# Side-chain substitutions in an antibody Fv against a putative phage repressor

The target, a putative phage repressor from bacteria, possibly one domain of it: MNEKILSLLKSARTSKQFTQKFVAEKLGVKGNTIGNYENGITEPDIDTFVKLCNLYEINYSDVLETAYGHPQDENNISIHEKELIKKYRQLTAEQQGAIENSIDYYIKANMKDESTENGEDPFENKVG

The starting Fv: VH: EVQLVESGGGLVQPGGSLRLSCAASGYTFSKHAINWVRQAPGKGLEWMGWIHAYNGETIYADSVKGRFTFSLDTSKSTAYLQMNSLRAEDTAVYYCARLEFFTGLGYWGQGTLVTVSS VL: DIQMTQSPSSLSASVGDRVTITCKASQNILKILAWYQQKPGKAPKALIYSASYLQSGVPYRFSGSGSGTDFTLTISSLQPEDFATYYCQQQYSDRSTFGQGTKVEIK

A model of the two together, with the target as the first chain:
């Protein structure tokens, strides 16, 4: 199993501040089983991995995406950006299209100002 | 909407006792631990330990073990820090905190000042 | 307990400078390390979790890297609001520990 996944599972457990003993009891496994997973000595099967994620209240797809689908040094997506996506998803398709057109418009406006420093910061105030 | 609010700080003489409260709201209290962290004036953060509201388990830092006790009142969603045999070096701002891995922000209270002075 | 040693203890820098703060663990903690910012009279504010992931609302000029025992917080272009004290914290052990802090001051 990917070492990044093991690190994320251990961090999730310690963030919930569950002891390894408590987790082992909740899963009905032997006392050293959780430690063995976290140290990479043994590997949980997929059912156990999902149970651990559920106990720790983390989304197993986010764990996998973090480990495999995310370039570590280039793309730190902020929680603010995640919240923006959540708001976008609450819109109708027509409203989403209007927002996308506005984004495209401002991107083109910034390209025209490449030589002039228009003074609008794309991140300033996050003004619609 | 998670909120932690410390209270009970104040001036106390050396050798005295004081109980701090950490009132929690906006989440299921029984699912999380409450951490205690203190900071002496001009100094760094010192982790003191935690108490888990699920089962009452505690872990104490060596610096506070024996003199300080964590407890809970789950019916009030409140954690307590009982401090006994207070010393001048216990003068600090005391925080309670709930730390999160994937949900973004660690949740901290505003802190409560304890001053141990003659 | 796992000791976390920050370097430097303090630094002076100007607005626009690139600032690098290091944190060294006394044993392998994988990537289970967080960074916090604290301004005088305020509670700490989480910046980075799992060594490299930004918390919500944290500007992209902040970045974190490292694994194992050696970790780095970088501010690519220091801003006036970034003058503060920074702490690392390991959450690898059930007995968490903080670094001693790094104060970033105006030059």

The site comprised the helices near the target's N-terminus, the loop from Gln17 to Thr19, and a patch from Tyr56 to Ile58. Antibody residues are marked HC (heavy chain) or LC (light chain), and unmarked residues belong to the target. Numbering is sequential along each chain.

All structures were modeled, so every binding effect is a prediction and not a measurement. Each round altered the best design so far, called the reference.

## LC CDR3 and the first helix

Round 1 evaluated LC Y92I in the starting Fv, which had no reliable placement on the target. The variant was predicted to bind more strongly and became the reference. LC Ile92 lay against Lys10, where its compact hydrocarbon side chain may have suited the nonpolar stem of the lysine.

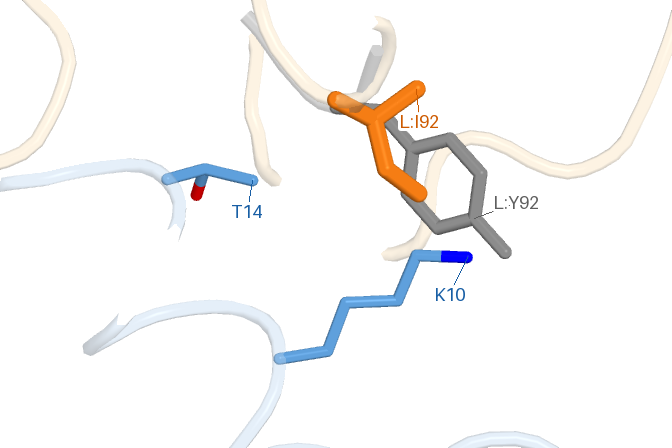
LC Y92I near Lys10 and Thr14, with the old side chain gray, the new one orange and target residues blue. Here and below, any dashes link polar atoms that lie close in one sampled model; some don't hold up in repeat predictions, and the text doesn't count them.

## HC CDR1 and CDR2

Round 2 applied HC W50L to a tryptophan resting on Thr19. Predicted binding weakened greatly, and the Fv no longer docked convincingly. Leucine probably could not replace the broad, flat surface of the indole ring.

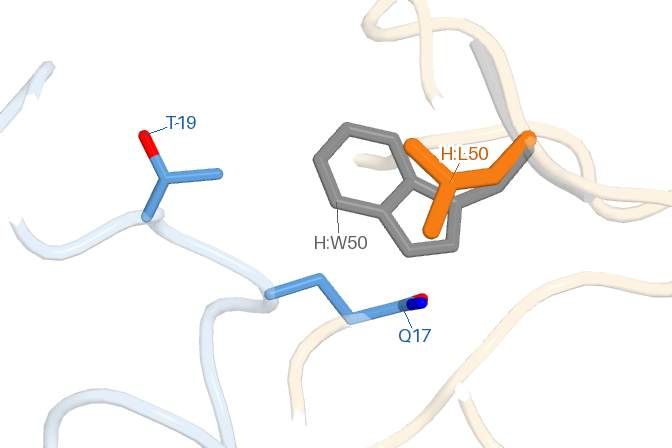
HC W50L beside Gln17 and Thr19.

Round 3 combined HC N35F, Y54W and I59F. HC Asn35 had hydrogen-bonded to Gln17, HC Tyr54 had touched Phe18 and Phe22, and HC Ile59 had met Thr19. The variant was predicted to perform far worse than the reference and had no dependable pose. Phenylalanine could not supply the asparagine's hydrogen bond, and any of the larger side chains may have crowded the interface.

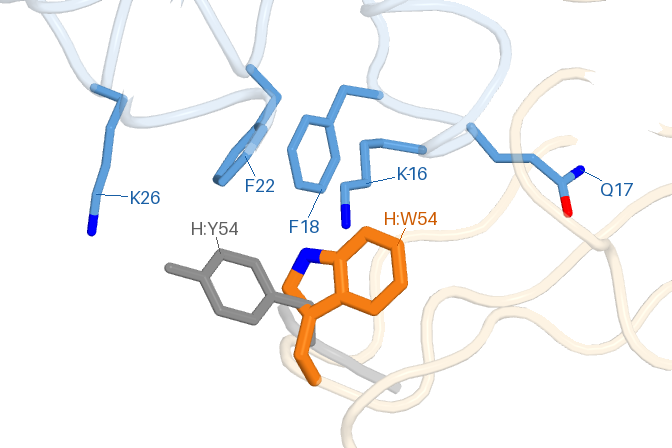
HC Y54W near Phe18, Phe22 and Lys26.

## HC CDR3 and the surrounding loops

Round 4 introduced HC L99V, F101L and T103Q with LC L30Y. HC Leu99 had touched Ser15 and Gln17, and LC Leu30 had touched Ser7; the other two had no consistent contact. The predicted outcome was a large gain, and this variant became the reference.

The Fv shifted on the target. HC Val99 kept both partners, HC Leu101 reached Lys16, and LC Tyr30 spanned Glu3 and Ser7, while HC Gln103 remained uninvolved. HC Phe102 exchanged packing against Ser15 for a backbone hydrogen bond, the LC Gln91 backbone bonded to Thr14, and LC Ile92 added Ser11. Smaller residues in HC CDR3 may have let the loops seat better, though no substitution could be credited individually.

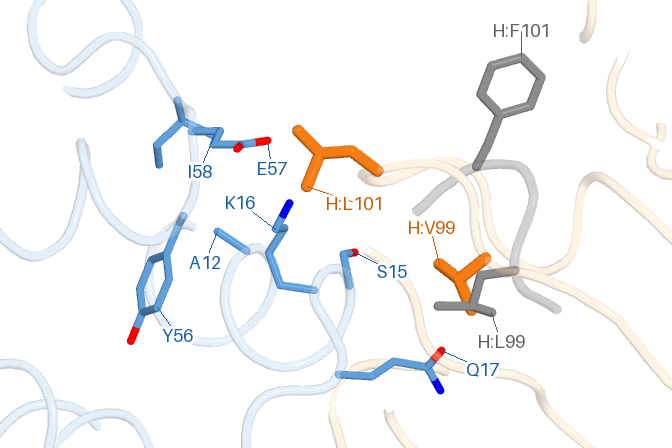
HC L99V and F101L near Ser15, Lys16, Gln17 and Ile58.

Round 5 evaluated HC H32Y with LC K31S and Y53S, all at positions without a lasting target contact. This binder was predicted to bind more weakly. The new residues made no contacts either, but HC Val99 lost Ser15, as did the backbone of HC Phe102, suggesting an indirect effect on HC CDR3.

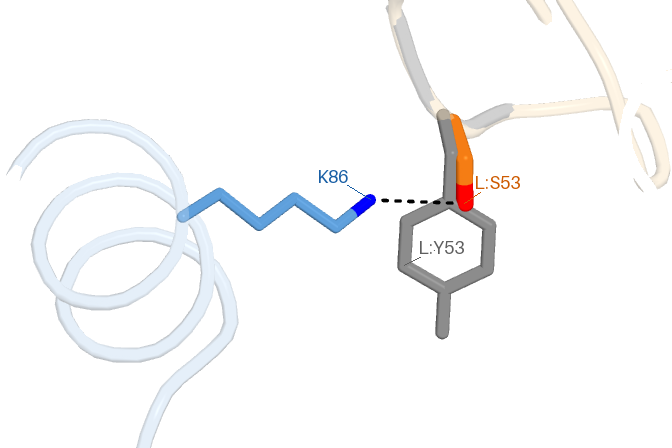
LC Y53S near Lys86.

Round 6 applied HC F102L with LC I32Y, I92D and S93R. HC Phe102 had covered Ser11, Ala12 and Ile58 besides bonding to Ser15. LC Ile32 had touched Ser11, LC Ile92 had met Lys10 and Ser11, and LC Ser93 had grazed Thr14. Binding was expected to weaken.

In a shifted pose, HC Leu102 only brushed Ser15 and LC Arg93 found no partner. LC Tyr32 touched Lys10 and Ser11, and salt bridges joined LC Asp92 to Lys10 and HC Lys31 to Glu57. These apparently did not repay the lost aromatic packing, the LC Tyr30 contact with Ser7 and the hydrogen bond to Thr14.

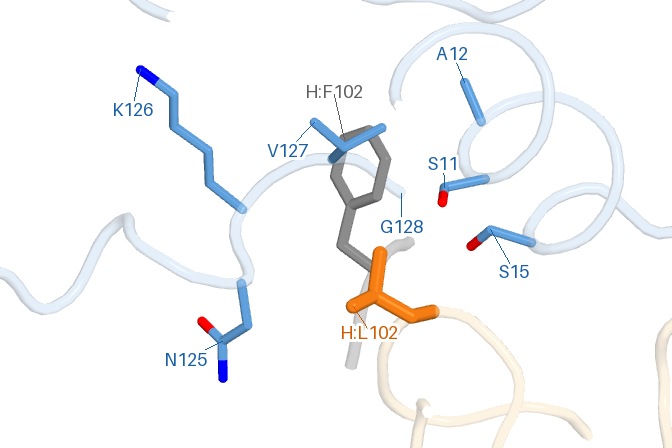
HC F102L near Ser11, Ala12 and Ser15.

Round 7 made LC Q91L alone, at a residue whose backbone bonded to Thr14. The variant was predicted to perform about on par with the reference and was not adopted. The bond survived, consistent with its needing only main-chain atoms, and a new hydrogen bond from LC Tyr49 to His80 brought no evident advantage.

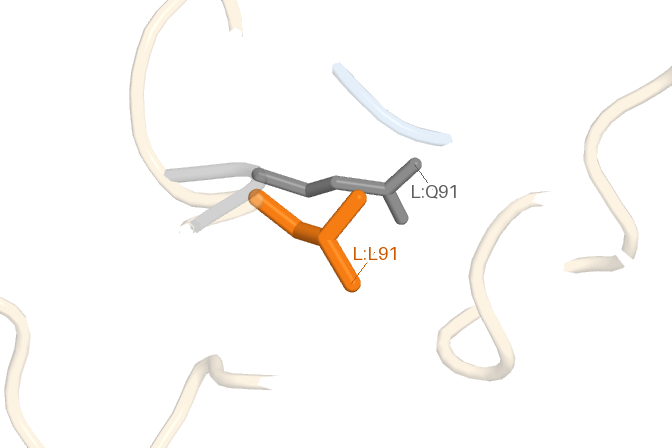
LC Q91L, with no target residue close enough to be drawn.

## The rim and center of the combining site

Round 8 combined HC Y54D and L101R with LC I32V and S93I. HC Tyr54 had lain against Phe22 and hydrogen-bonded to Lys26, while HC Leu101 had touched Lys16. LC Ile32 had met Ser11, and LC Ser93 had skimmed Thr14. The predicted outcome was a heavy loss, with no credible docking. Removing the ring beside Phe22 and placing a positive charge near Lys16 were both plausible causes.

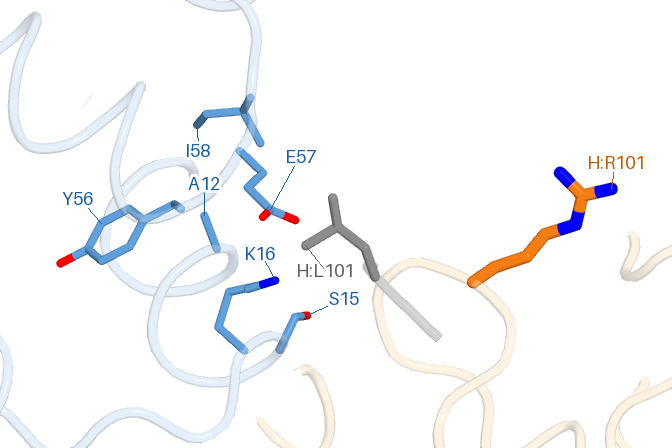
HC L101R near Lys16, Tyr56, Glu57 and Ile58.

Round 9 evaluated HC A33P, W50V and I59V. HC Ala33 had touched Gln17, HC Trp50 both Gln17 and Thr19, and HC Ile59 just Thr19. This binder was predicted to bind far more weakly and could not be placed reliably. As in round 2, losing the indole may have sufficed, though proline could also have distorted HC CDR1.

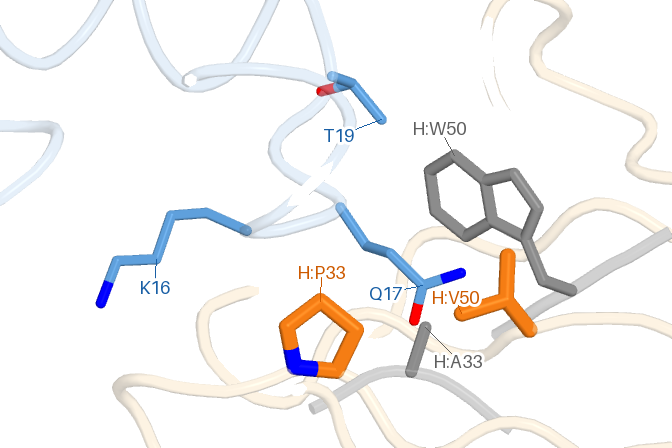
HC A33P and W50V around Lys16, Gln17 and Thr19.

Round 10 applied HC H32Y alone, replacing a histidine with no regular target partner. Binding was expected to weaken. The tyrosine also stayed clear of the target, yet both Ser15 interactions lost in round 5 vanished again, with HC Phe102 merely leaning on that serine. LC Ile92 gave up Lys10 and gained a backbone bond to Thr14. The histidine therefore seemed to support HC CDR3 indirectly, and its replacement could account for round 5.

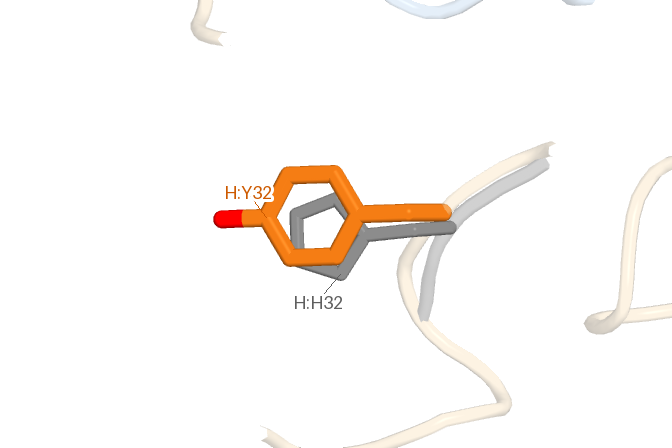
HC H32Y, with no target residue near enough to show.

Round 11 isolated HC L101R, at the leucine that touched Lys16. The variant was predicted to perform far worse than the reference. The arginine only grazed Lys16 and Glu57, forming no salt bridge, and the Fv moved. HC His52 lost its hydrogen bond to the Lys16 backbone, HC Asn55 left Phe22, and HC Val99 left Ser15. A long cationic side chain was probably ill suited beside the lysine, which may also help explain round 8.

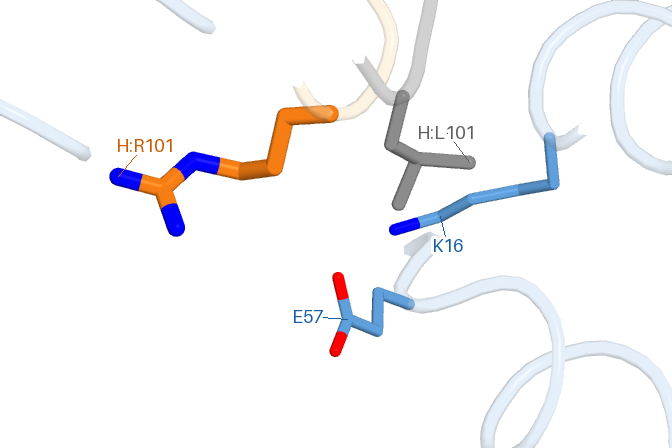
HC L101R beside Lys16 and Glu57.

Round 12 brought together HC G106A with LC Y53S and Q91L. Only LC Gln91 had engaged the target, through its backbone bond to Thr14. The predicted outcome was a gain, and this variant became the reference.

LC Leu91 kept that bond, and the other new residues remained out of contact. Elsewhere, HC Lys31 formed a salt bridge with Glu57, HC Leu101 reached Ile58 and HC Phe102 added Leu8, while HC Asn55 left Phe22. Alanine may have stiffened the base of HC CDR3, but it was never tested alone. Since LC Q91L by itself had been neutral, the gain presumably required at least one of the other substitutions.

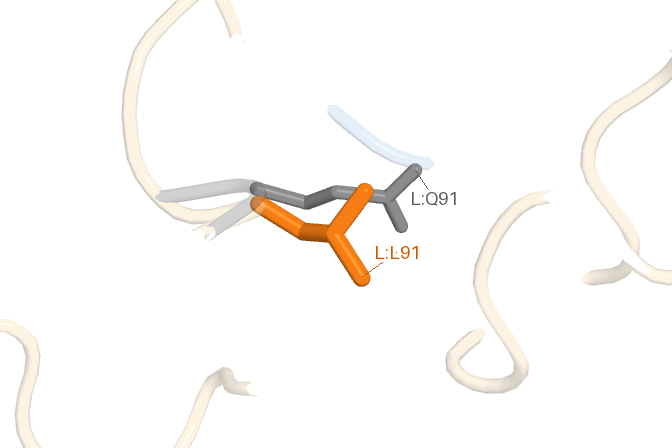
LC Q91L in the triple variant, with no target residue within drawing range.

## Loops facing Lys10 through Lys26

Round 13 evaluated HC Y54H and I59G with LC S50Y and I92P. HC Tyr54 had touched Phe22 and Lys26, hydrogen-bonding to the latter, and HC Ile59 had brushed Thr19. LC Ser50 had lacked a partner, while LC Ile92 had covered Lys10 and Ser11. This binder was predicted to bind far more weakly.

The pose changed, with HC His54 keeping only Phe22, HC Gly59 touching nothing and LC Tyr50 reaching Leu8. LC Pro92 retained Ser11 and took over the backbone bond to Thr14 from LC Leu91. Losing both lysine contacts may have outweighed the added packing.

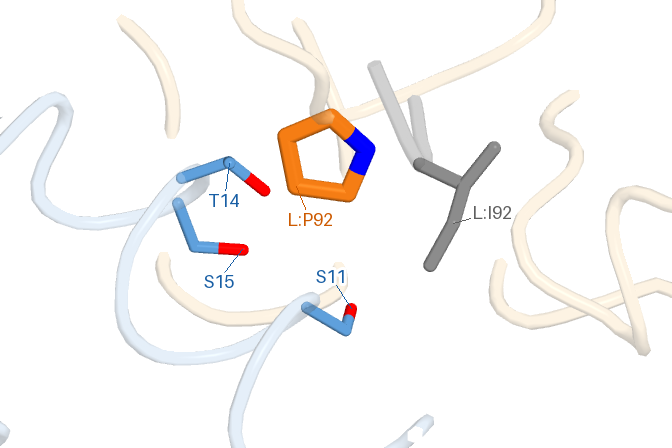
LC I92P near Ser11, Thr14 and Ser15.

Round 14 applied HC A33M, I59S and V99I with LC S93A. HC Ala33 and HC Val99 had both adjoined Gln17, the valine also touching Ser15. HC Ile59 and LC Ser93 had lightly met Thr19 and Thr14, respectively. Binding was expected to weaken sharply, and no trustworthy pose emerged. Methionine may have overfilled the space around Gln17; size alone was a poorer explanation at HC position 99, which had once held leucine.

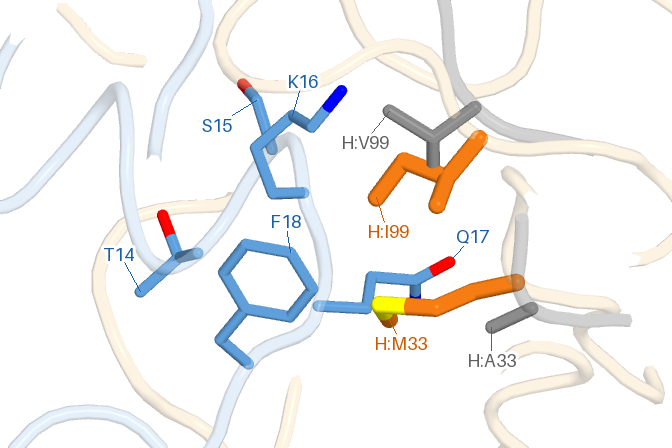
HC V99I and A33M near Ser15, Lys16 and Gln17.

Round 15 combined HC K31E and A33R with LC L91I. The original residues had supplied, in order, the salt bridge to Glu57, packing against Gln17 and the backbone bond to Thr14. The variant was predicted to perform far worse, and its placement was unresolved. Charge reversal opposite Glu57 could have caused repulsion, and arginine was probably too bulky beside Gln17.

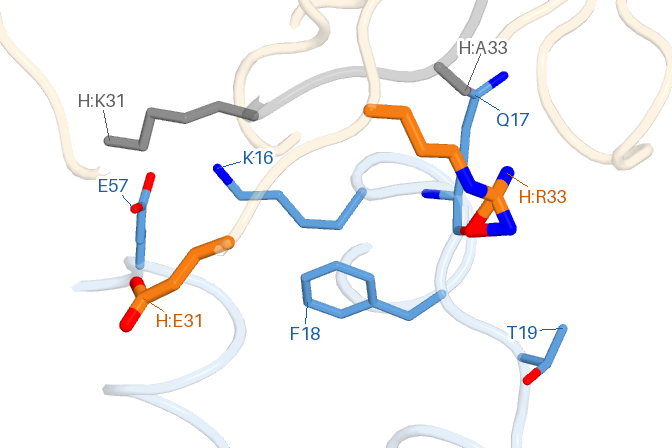
HC A33R and K31E near Gln17 and Glu57.

Round 16 introduced HC V99P and F102L with LC I92Y. HC Val99 had touched Ser15 and Gln17, HC Phe102 had spanned Leu8, Ser11, Ala12 and Ile58, and LC Ile92 had met Lys10 and Ser11. The predicted outcome was a loss. HC Pro99 kept only Gln17, and LC Tyr92 only Lys10. HC Leu102 preserved the backbone bond to Ser15 but missed Leu8 and Ile58. Packing thinned at all three positions, so each may have contributed.

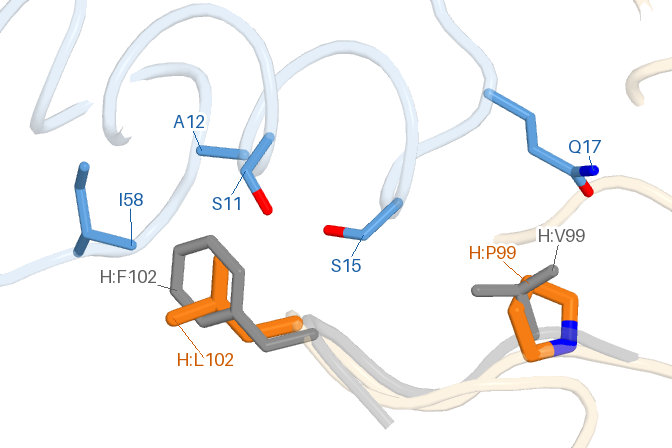
HC F102L and V99P near Ser11, Ala12, Ser15, Gln17 and Ile58.

Round 17 evaluated HC A33E alone, at the alanine adjoining Gln17. This binder was predicted to bind far more weakly and lacked a convincing pose. Proline, methionine and arginine here had accompanied the same result, suggesting that the position had room for little beyond a methyl group, whatever the charge.

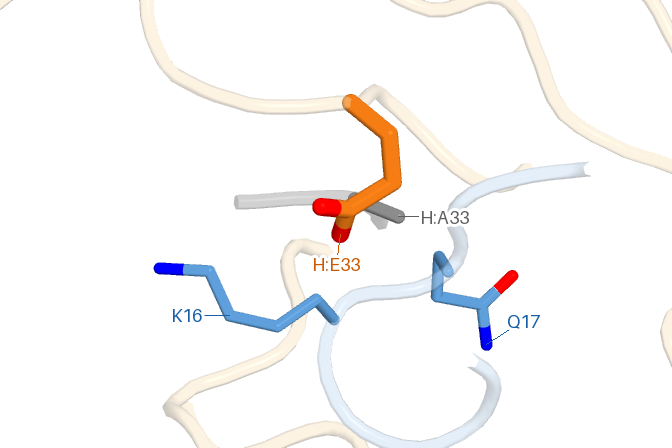
HC A33E beside Lys16 and Gln17.

## The interface as a whole

The best design overall came from round 12. It carried HC L99V, F101L, T103Q and G106A with LC L30Y, Y53S, Q91L and Y92I. It was predicted to bind far better than the starting Fv, although its modeled interface was only moderately certain.

Its sequence: VH: EVQLVESGGGLVQPGGSLRLSCAASGYTFSKHAINWVRQAPGKGLEWMGWIHAYNGETIYADSVKGRFTFSLDTSKSTAYLQMNSLRAEDTAVYYCARVELFQGLAYWGQGTLVTVSS VL: DIQMTQSPSSLSASVGDRVTITCKASQNIYKILAWYQQKPGKAPKALIYSASSLQSGVPYRFSGSGSGTDFTLTISSLQPEDFATYYCQQLISDRSTFGQGTKVEIK

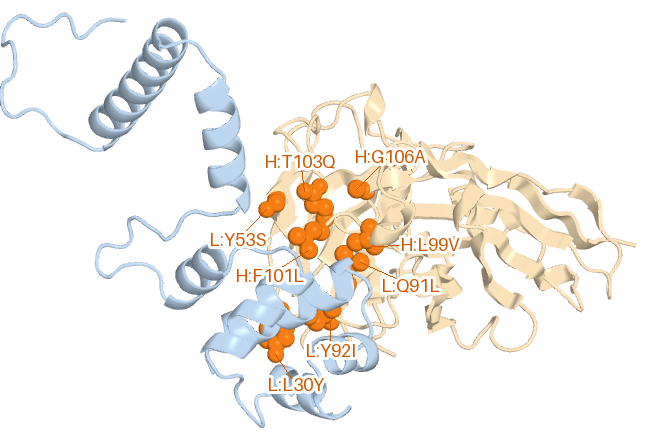
The final complex, with the target pale blue, the binder pale orange and side chains that differ from the start as orange spheres.

The predictions favored a close enclosure of Gln17: a small HC Ala33, a broad HC Trp50, a hydrogen-bonding HC Asn35 and a compact HC Val99, with HC His52 bonding to the Lys16 backbone. Nearby, HC Tyr54 offered a ring to Phe22 and a hydrogen bond to Lys26, and HC Glu57 bonded to Thr19.

Along the first helix and the Ile58 patch, they favored nonpolar and aromatic surfaces from HC Leu101, HC Phe102, LC Tyr30, LC Ile32 and LC Ile92, secured by backbone bonds to Thr14 and Ser15. Complementary charges paired HC Lys31 with the target's Glu57 and LC Asp94 with Arg13.

The clearest things to avoid, each predicted to weaken binding on its own, were leucine in place of HC Trp50, glutamate at HC position 33, arginine at HC position 101 and tyrosine in place of HC His32. Evidence from combined substitutions also argued, less firmly, against any bulk at HC position 33 and against replacing HC Tyr54 or HC Phe102.